# Reading a minibinder's interface with an Aspergillus EthD domain protein

The surface this binder covers on the EthD domain-containing protein from Aspergillus spans several strands, the side of a helix and a largely nonpolar, proline-containing loop, with charged side chains nearby. The binder, an 80-residue minibinder, meets it with two helices and a loop near its N-terminus.

Target sequence: MPDYIKYKLLIRYGNYAAYETYDKDIQEILGTKYGELGATDIQPSYVGPSLPLLSISSFEAPDDVPLDELKDVILGENITTDIQPMGEYRQYRYS

Starting binder sequence: NEYIVDFDVTDLSKKEAEKTLKIFKKALKKSKKYVKSLKIELKNNPENRGELTEFIDFFELWVKHAPIKIKELKAWIKSQ

Backbone model:
Amino acid sequence: MPDYIKYKLLIRYGNYAAYETYDKDIQEILGTKYGELGATDIQPSYVGPSLPLLSISSFEAPDDVPLDELKDVILGENITTDIQPMGEYRQYRYS
Amino acid sequence: NEYIVDFDVTDLSKKEAEKTLKIFKKALKKSKKYVKSLKIELKNNPENRGELTEFIDFFELWVKHAPIKIKELKAWIKSQ
Repeated sequence: MPDYIKYKLLIRYGNYAAYETYDKDIQEILGTKYGELGATDIQPSYVGPSLPLLSISSFEAPDDVPLDELKDVILGENITTDIQPMGEYRQYRYS
Repeated sequence: NEYIVDFDVTDLSKKEAEKTLKIFKKALKKSKKYVKSLKIELKNNPENRGELTEFIDFFELWVKHAPIKIKELKAWIKSQ
């Protein structure tokens, strides 16, 4: 029975075109891409006051998902990501 | 802060600065609401203090930084 780890996700839009192309759909993209790996509780993406444009989200994923698999997710052209664990979020779940 | 990439507003065209200003104003409003909700969550869930404090500290820096850049963007746009 896996526990869940909460992850911090930083999204870097390499240019305005990437932001304009993908930001409108970013929540759906996160749900699809990370959801395929078992991620849940995916938070709204919050853009910050930086250029290049950066946004941050978080999600939880099973502790048996390798971090490298999460890091290898591709969200779109000219988008890079940084993922760091924040610790275990949930110890047990009985179904 | 590794999540604040500072920039010189004078490197932007008027059009780019106007676009950036619109994005930053919206982002500031959302970040202020989120900080308030995170502080409430921290009060109600002290077992999550480490995670919540990291996000509160992060977004408080964004809330502090954004008005500065917004003011700079407005002044730059007006000068163009």

Every structure and binding effect described here is computed, not measured. Each candidate alters the baseline, meaning the best design so far, and is compared with it. Changes always refer to binder residues.

## 1. F7->Y

A quick check on F7->Y: gain, loss or wash?

Prediction: A large loss.

In the binder's N-terminal loop, F7 rests against target S50 and L51, and tyrosine keeps both contacts. Elsewhere, binder K30 leaves target Y46 and binder H65 leaves target P49. Burying an unpaired hydroxyl may be costly, but the contacts do not clearly explain so large a drop. F7 stays.

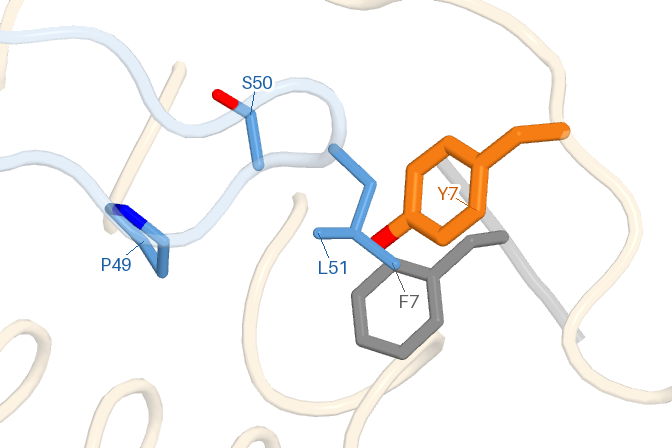
F7->Y beside target P49, S50 and L51, with the old side chain gray, the new one orange and target residues blue. Here and below, any dashes link polar atoms that lie close in one sampled model; the description keeps to bonds found in a majority of the models.

## 2. A66->L

Can the A66->L candidate out-bind the baseline?

Prediction: Yes, by a wide margin.

Both side chains touch target P49 from the binder's second helix, but the larger leucine plausibly covers the nonpolar proline ring better. Binder I4 also reaches that proline, and binder K30 gains a hydrogen bond to the backbone of target S45, although some packing against target K6 and I56 is lost. L66 enters the baseline.

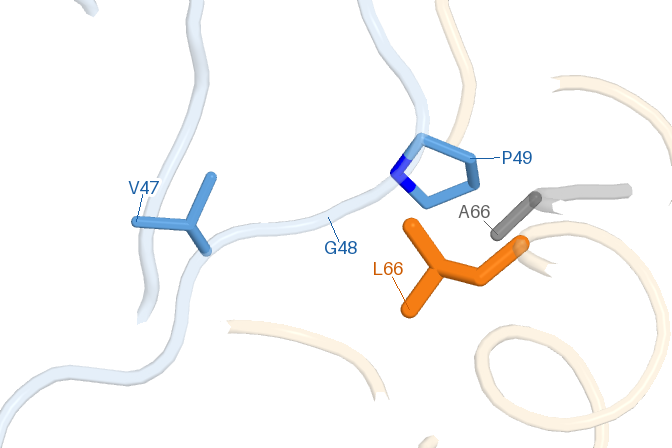
A66->L with target V47, G48 and P49.

## 3. F7->I

What is the expected binding outcome of F7->I?

Prediction: Probably diminished binding.

Isoleucine keeps the contact with target L51 but loses target S50. The backbone hydrogen bonds from binder V5 to those residues also disappear, suggesting that the phenyl ring helps align the two loops in a way a shorter, branched side chain cannot. The baseline keeps F7.

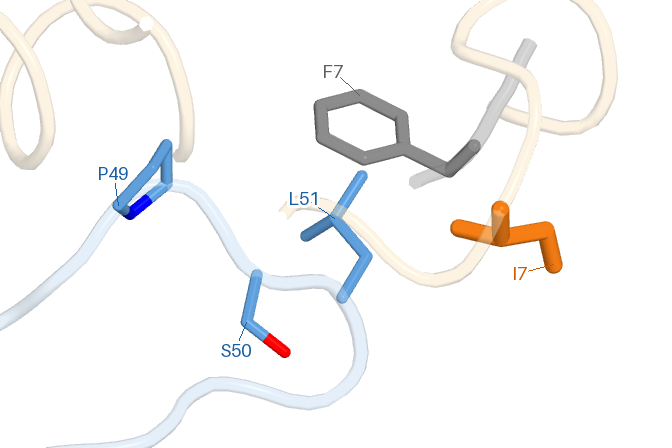
F7->I next to target P49, S50 and L51.

## 4. N48->D

What's the binding outcome of N48->D?

Prediction: No meaningful shift.

This binder loop position makes no lasting contact with the target as either asparagine or aspartate. The new negative charge has no steady partner in this model, which fits the unchanged outcome. The baseline stands.

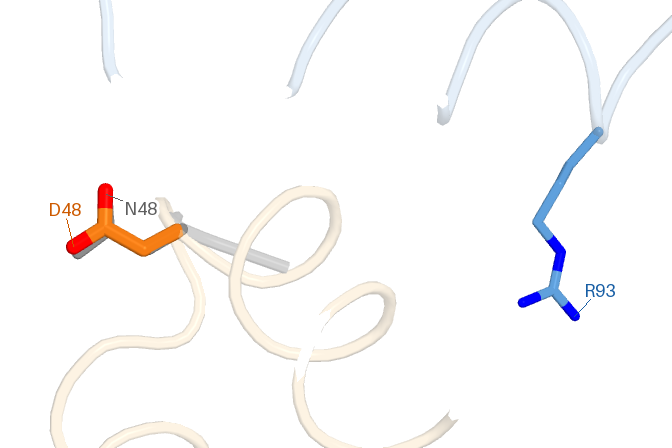
N48->D shown with target R93.

## 5. E2->W/F55->M

Does E2->W/F55->M tend to improve binding or spoil it?

Prediction: It seems to do neither.

Tryptophan removes a negative charge in the binder's loop near target D82 and lies against target L10 and I56. In the second helix, methionine keeps only target M86, whereas F55 also touches target K8 and S58. A gain may be cancelling a loss, but neither change is tested alone, and neither is kept.

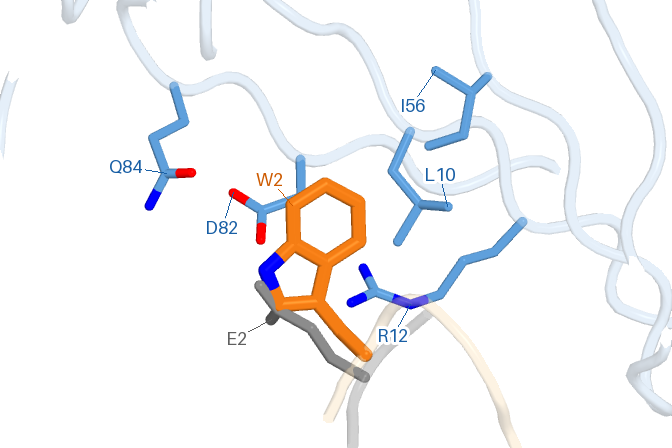
E2->W among target L10, R12, I56, D82 and Q84.

## 6. Y34->R

Where does Y34->R land relative to the baseline?

Prediction: On par.

In the binder's first helix, arginine preserves tyrosine's contact with target Y46 and adds a hydrogen bond to target Q43. Meanwhile, binder K30 loses its bond to the backbone of target S45, so the polar interactions may roughly balance. Y34 remains.

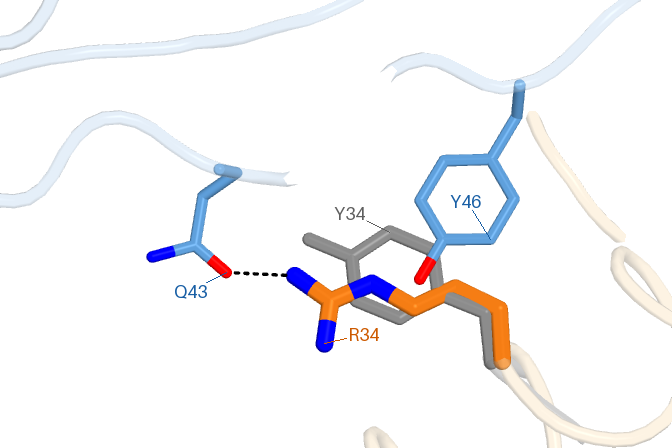
Y34->R with target Q43 and Y46.

## 7. K19->Y/Y34->R

Is K19->Y/Y34->R a gain, a loss or a wash?

Prediction: A wash.

Tyrosine in the binder's first helix still touches target Y16 and E20 but cannot form lysine's salt bridge with the latter. Binder R34 again bonds to target Q43. Since Y34->R alone also ties, that salt bridge appears dispensable here. Neither change carries forward.

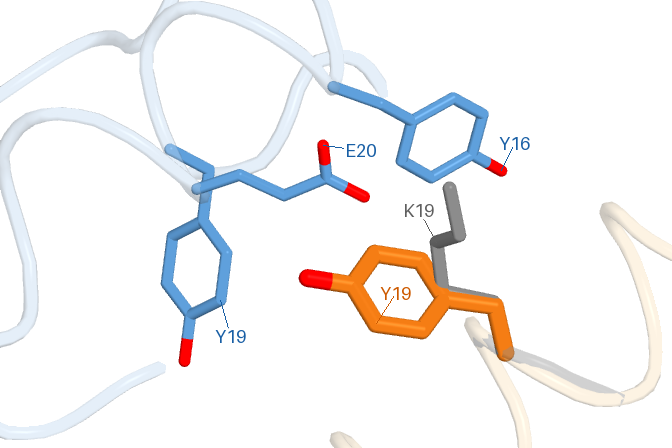
Binder change K19->Y beside target Y16, Y19 and E20.

## 8. I23->M/H65->V

Can I23->M/H65->V bind more tightly than the baseline?

Prediction: No, it falls far short.

In the first helix, methionine keeps isoleucine's contacts with target Y19 and L53 and adds target Y16. In the second, valine touches target P49 as histidine does. Binder K30 loses its hydrogen bond to target S45, but that also happens harmlessly in candidate 6. The contacts leave the drop unexplained, and either change could be responsible. Both are discarded.

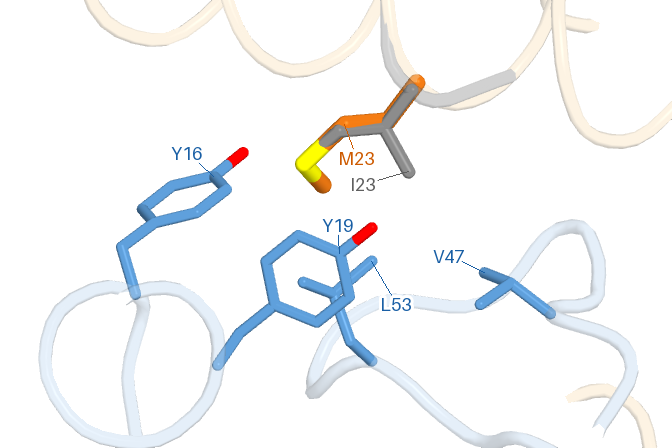
I23->M among target Y16, Y19, V47 and L53.

## 9. W62->T

What should we expect of binding after W62->T?

Prediction: Probably weaker binding.

From the second helix, the broad rings of binder W62 span target Y46 through P49 and L54 through I56. Threonine reaches only P49. Losing that coverage probably explains the decline, perhaps together with a lost backbone hydrogen bond between binder V5 and target L51. W62 stays.

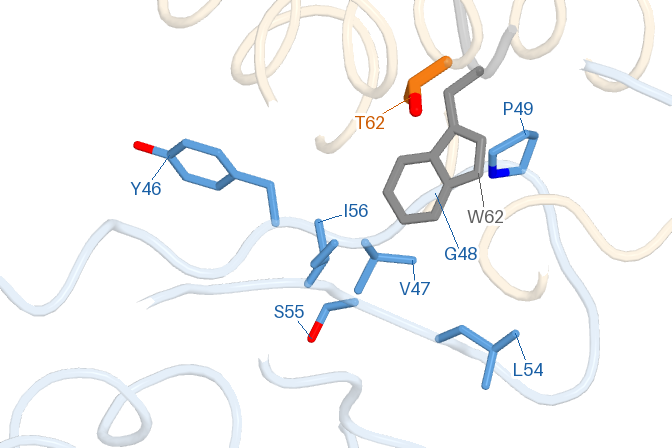
W62->T with target Y46 through P49 and L54 through I56.

## 10. N48->D/F58->I

What happens to binding with N48->D/F58->I?

Prediction: An improvement.

Binder loop residue 48, previously without a steady partner, now forms a salt bridge with target R90. In the second helix, I58 only grazes target K8 and I56, whereas F58 rests on the latter. Binder F55 picks up that contact, and binder E51 and E54 reach target K6 and M86, respectively.

Because N48->D alone ties, F58->I seems necessary, either by itself or in combination. The smaller side chain may let its neighbors settle against the target. Both changes enter the baseline.

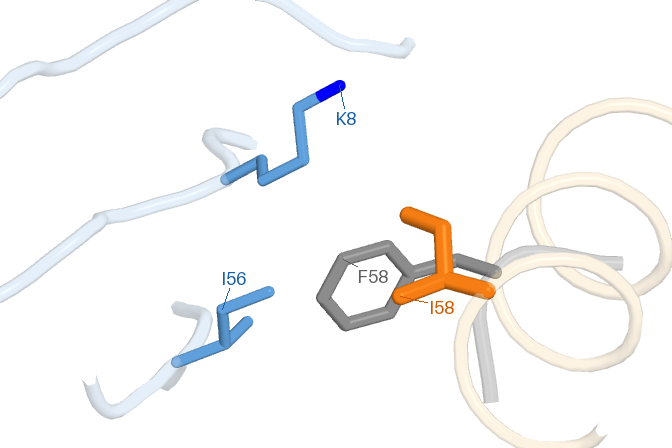
F58->I beside target K8 and I56.

## 11. F24->V/F59->W

Would F24->V/F59->W tend to help binding or spoil it?

Prediction: It tends to spoil it badly.

In the baseline, F24 on the first helix meets target P49 and S50, while F59 on the second meets target Y46 and I56. The candidate cannot be placed reliably on the target, so its contacts are unknown. Valine might leave a hollow, or tryptophan might crowd its neighbors. Both phenylalanines stay.

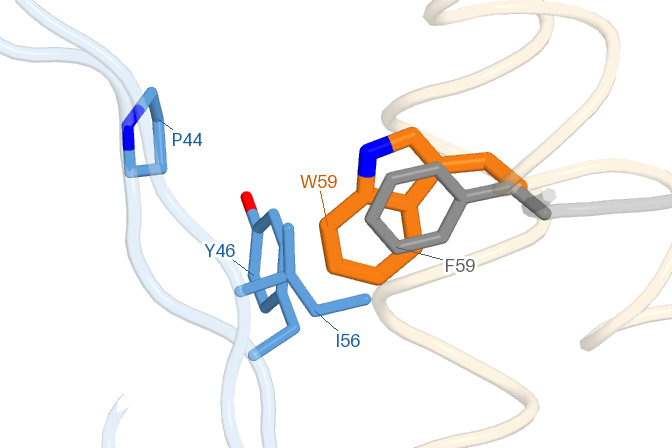
F59->W with target P44, Y46 and I56.

## 12. F7->I/I23->V

Where does F7->I/I23->V stand against the baseline?

Prediction: Below it.

Binder loop residue 7 loses steady contact with target S50 and L51. In the first helix, the shorter valine keeps target Y19 but no longer reaches target L53. F7->I is already unfavorable alone on an earlier baseline, so valine's share of the decline is uncertain. Neither is kept.

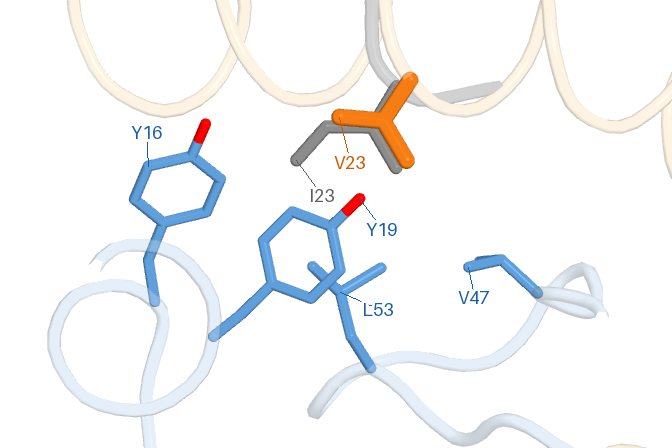
I23->V among target Y16, Y19, V47 and L53.

## 13. E51->Y/F59->M

A quick check on E51->Y/F59->M: gain, loss or wash?

Prediction: A wash.

Both changes lie in the second helix. Tyrosine still touches target K6 and M86 but gives up glutamate's salt bridges to target K6 and R90. Methionine keeps target Y46 and loses target I56. New packing by binder F55, I58 and W62 may compensate. The baseline is unchanged.

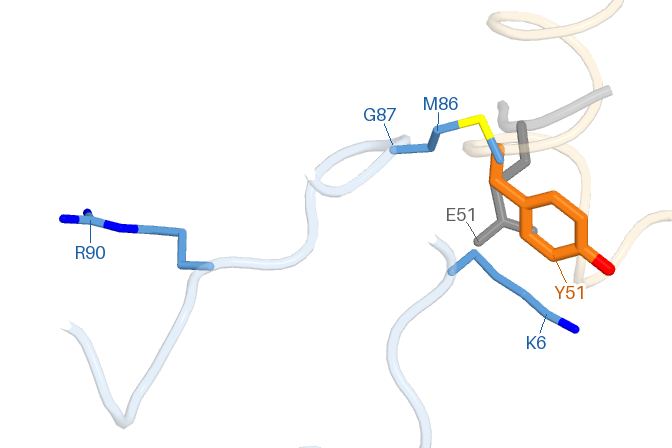
E51->Y near target K6, M86, G87 and R90.

## 14. L66->G

Can L66->G out-bind the baseline?

Prediction: No, it ties.

Glycine removes the side chain covering target P49 and only brushes that residue. This is surprising after candidate 2, especially as glycine usually destabilizes helices. The baseline has since changed, and binder I58 gains contact with target I56 here, but the contacts do not resolve the puzzle. Covering the proline cannot alone account for both outcomes. L66 stays.

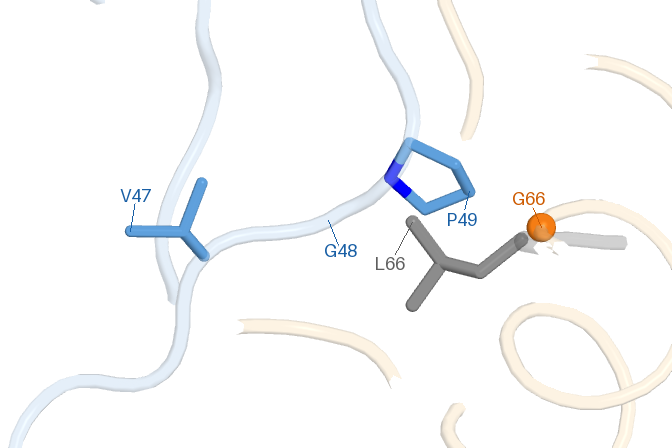
L66->G with target V47, G48 and P49.

## 15. I4->V

What is the expected outcome of I4->V?

Prediction: Probably unchanged binding.

Valine is a carbon smaller than isoleucine but still touches target P49 from the binder's loop. Neighboring binder V5 loses its packing against target S50 and L51 and a backbone hydrogen bond to the latter, so this stretch seems to tolerate some loosening. I4 remains.

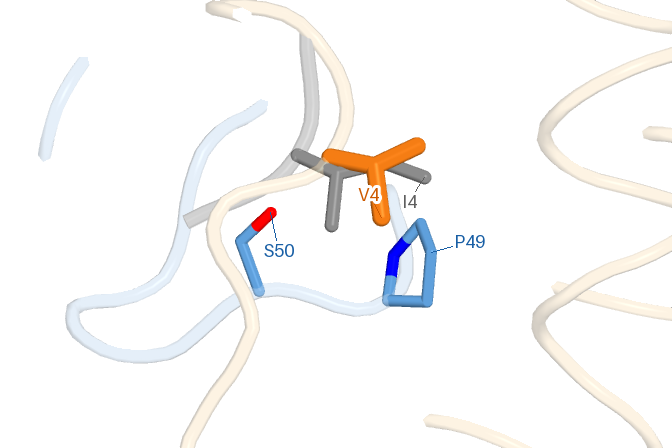
I4->V beside target P49 and S50.

## 16. V5->N/E51->Y

What's the binding outcome of V5->N/E51->Y?

Prediction: No meaningful shift.

In the binder's loop, asparagine preserves the backbone bonds to target S50 and L51 and trades valine's packing for another hydrogen bond to the L51 backbone. Binder Y51 again gives up the salt bridges, while touching target K6, M86 and now Y89. These exchanges of polar and nonpolar contacts may even out. Neither is adopted.

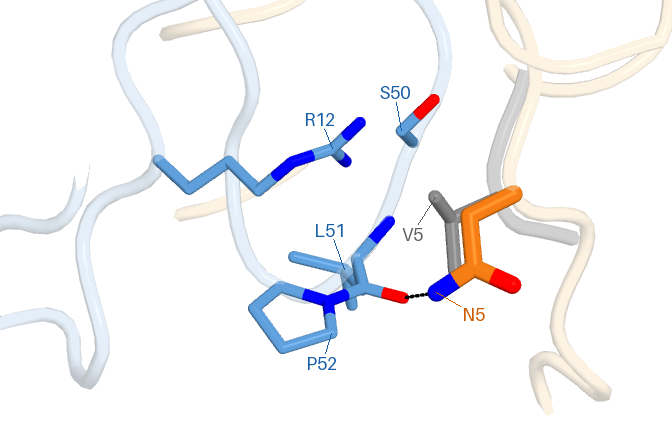
V5->N with target R12, S50, L51 and P52.

## 17. E2->D/K19->R

Is E2->D/K19->R likely to improve binding or spoil it?

Prediction: Apparently neither.

Both changes conserve charge. In the binder's loop, E2 only skims target L10, R12 and L54, and aspartate skims just L54. In the first helix, arginine loses some packing against target E20 but retains the salt bridge to it and the contact with target Y16. Such similar chemistry fits a tie, and the baseline stands.

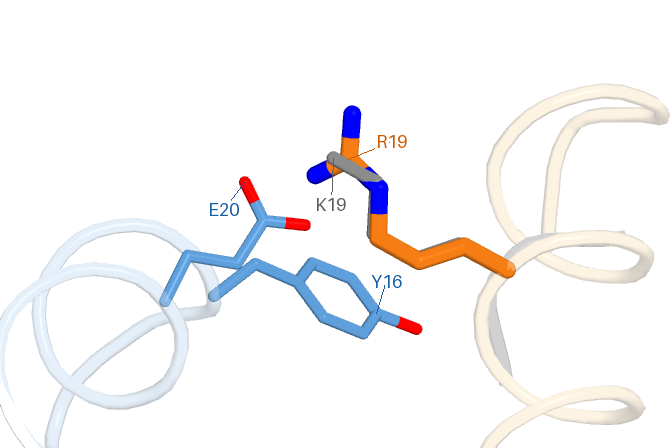
K19->R beside target Y16 and E20.

## What this target wants from a binder

The best design overall is candidate 10, which carries N48->D/F58->I/A66->L and is predicted to bind far better than the start, with a confidently modelled interface.

Final binder sequence: NEYIVDFDVTDLSKKEAEKTLKIFKKALKKSKKYVKSLKIELKNNPEDRGELTEFIDIFELWVKHLPIKIKELKAWIKSQ

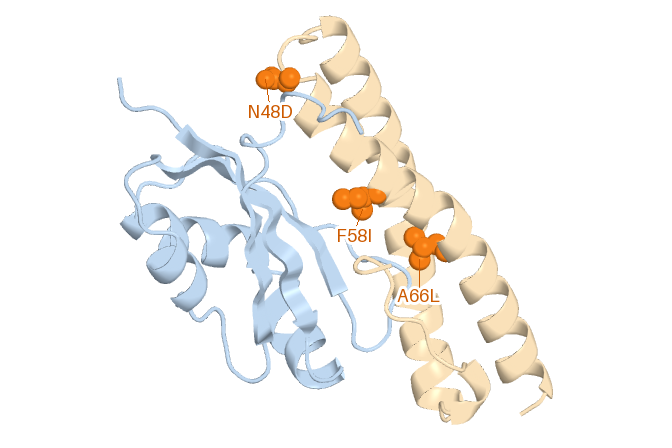
The whole final complex, with the target pale blue, the binder pale orange and the side chains that differ from the start as orange spheres.

The predictions favor nonpolar coverage of the target loop from Y46 to L53. The clearest preferences are phenylalanine at binder position 7 and a broad aromatic side chain, tryptophan, at 62. Leucine at 66 is strongly favored over alanine, although glycine's tie in a later background shows that bulk there is not always needed. Binder I23, F24, F59 and H65 complete this surface and are best retained, with the caution that they are only ever changed in pairs.

Along the binder's second helix and the loop before it, the predictions favor the smaller, nonpolar I58 together with acidic D48. In that arrangement, binder F55 lies on the target's strands and binder D48 and E51 pair with the target's positive charges. Binder positions 2, 4, 5, 19, 34, 51 and 55 accept the alternatives tried, often in pairs, so an extra hydrogen bond or salt bridge is no guarantee of better predicted binding.

The changes to avoid, by these predictions, are tyrosine or isoleucine at binder position 7, threonine at 62, and the combinations I23->M/H65->V and F24->V/F59->W.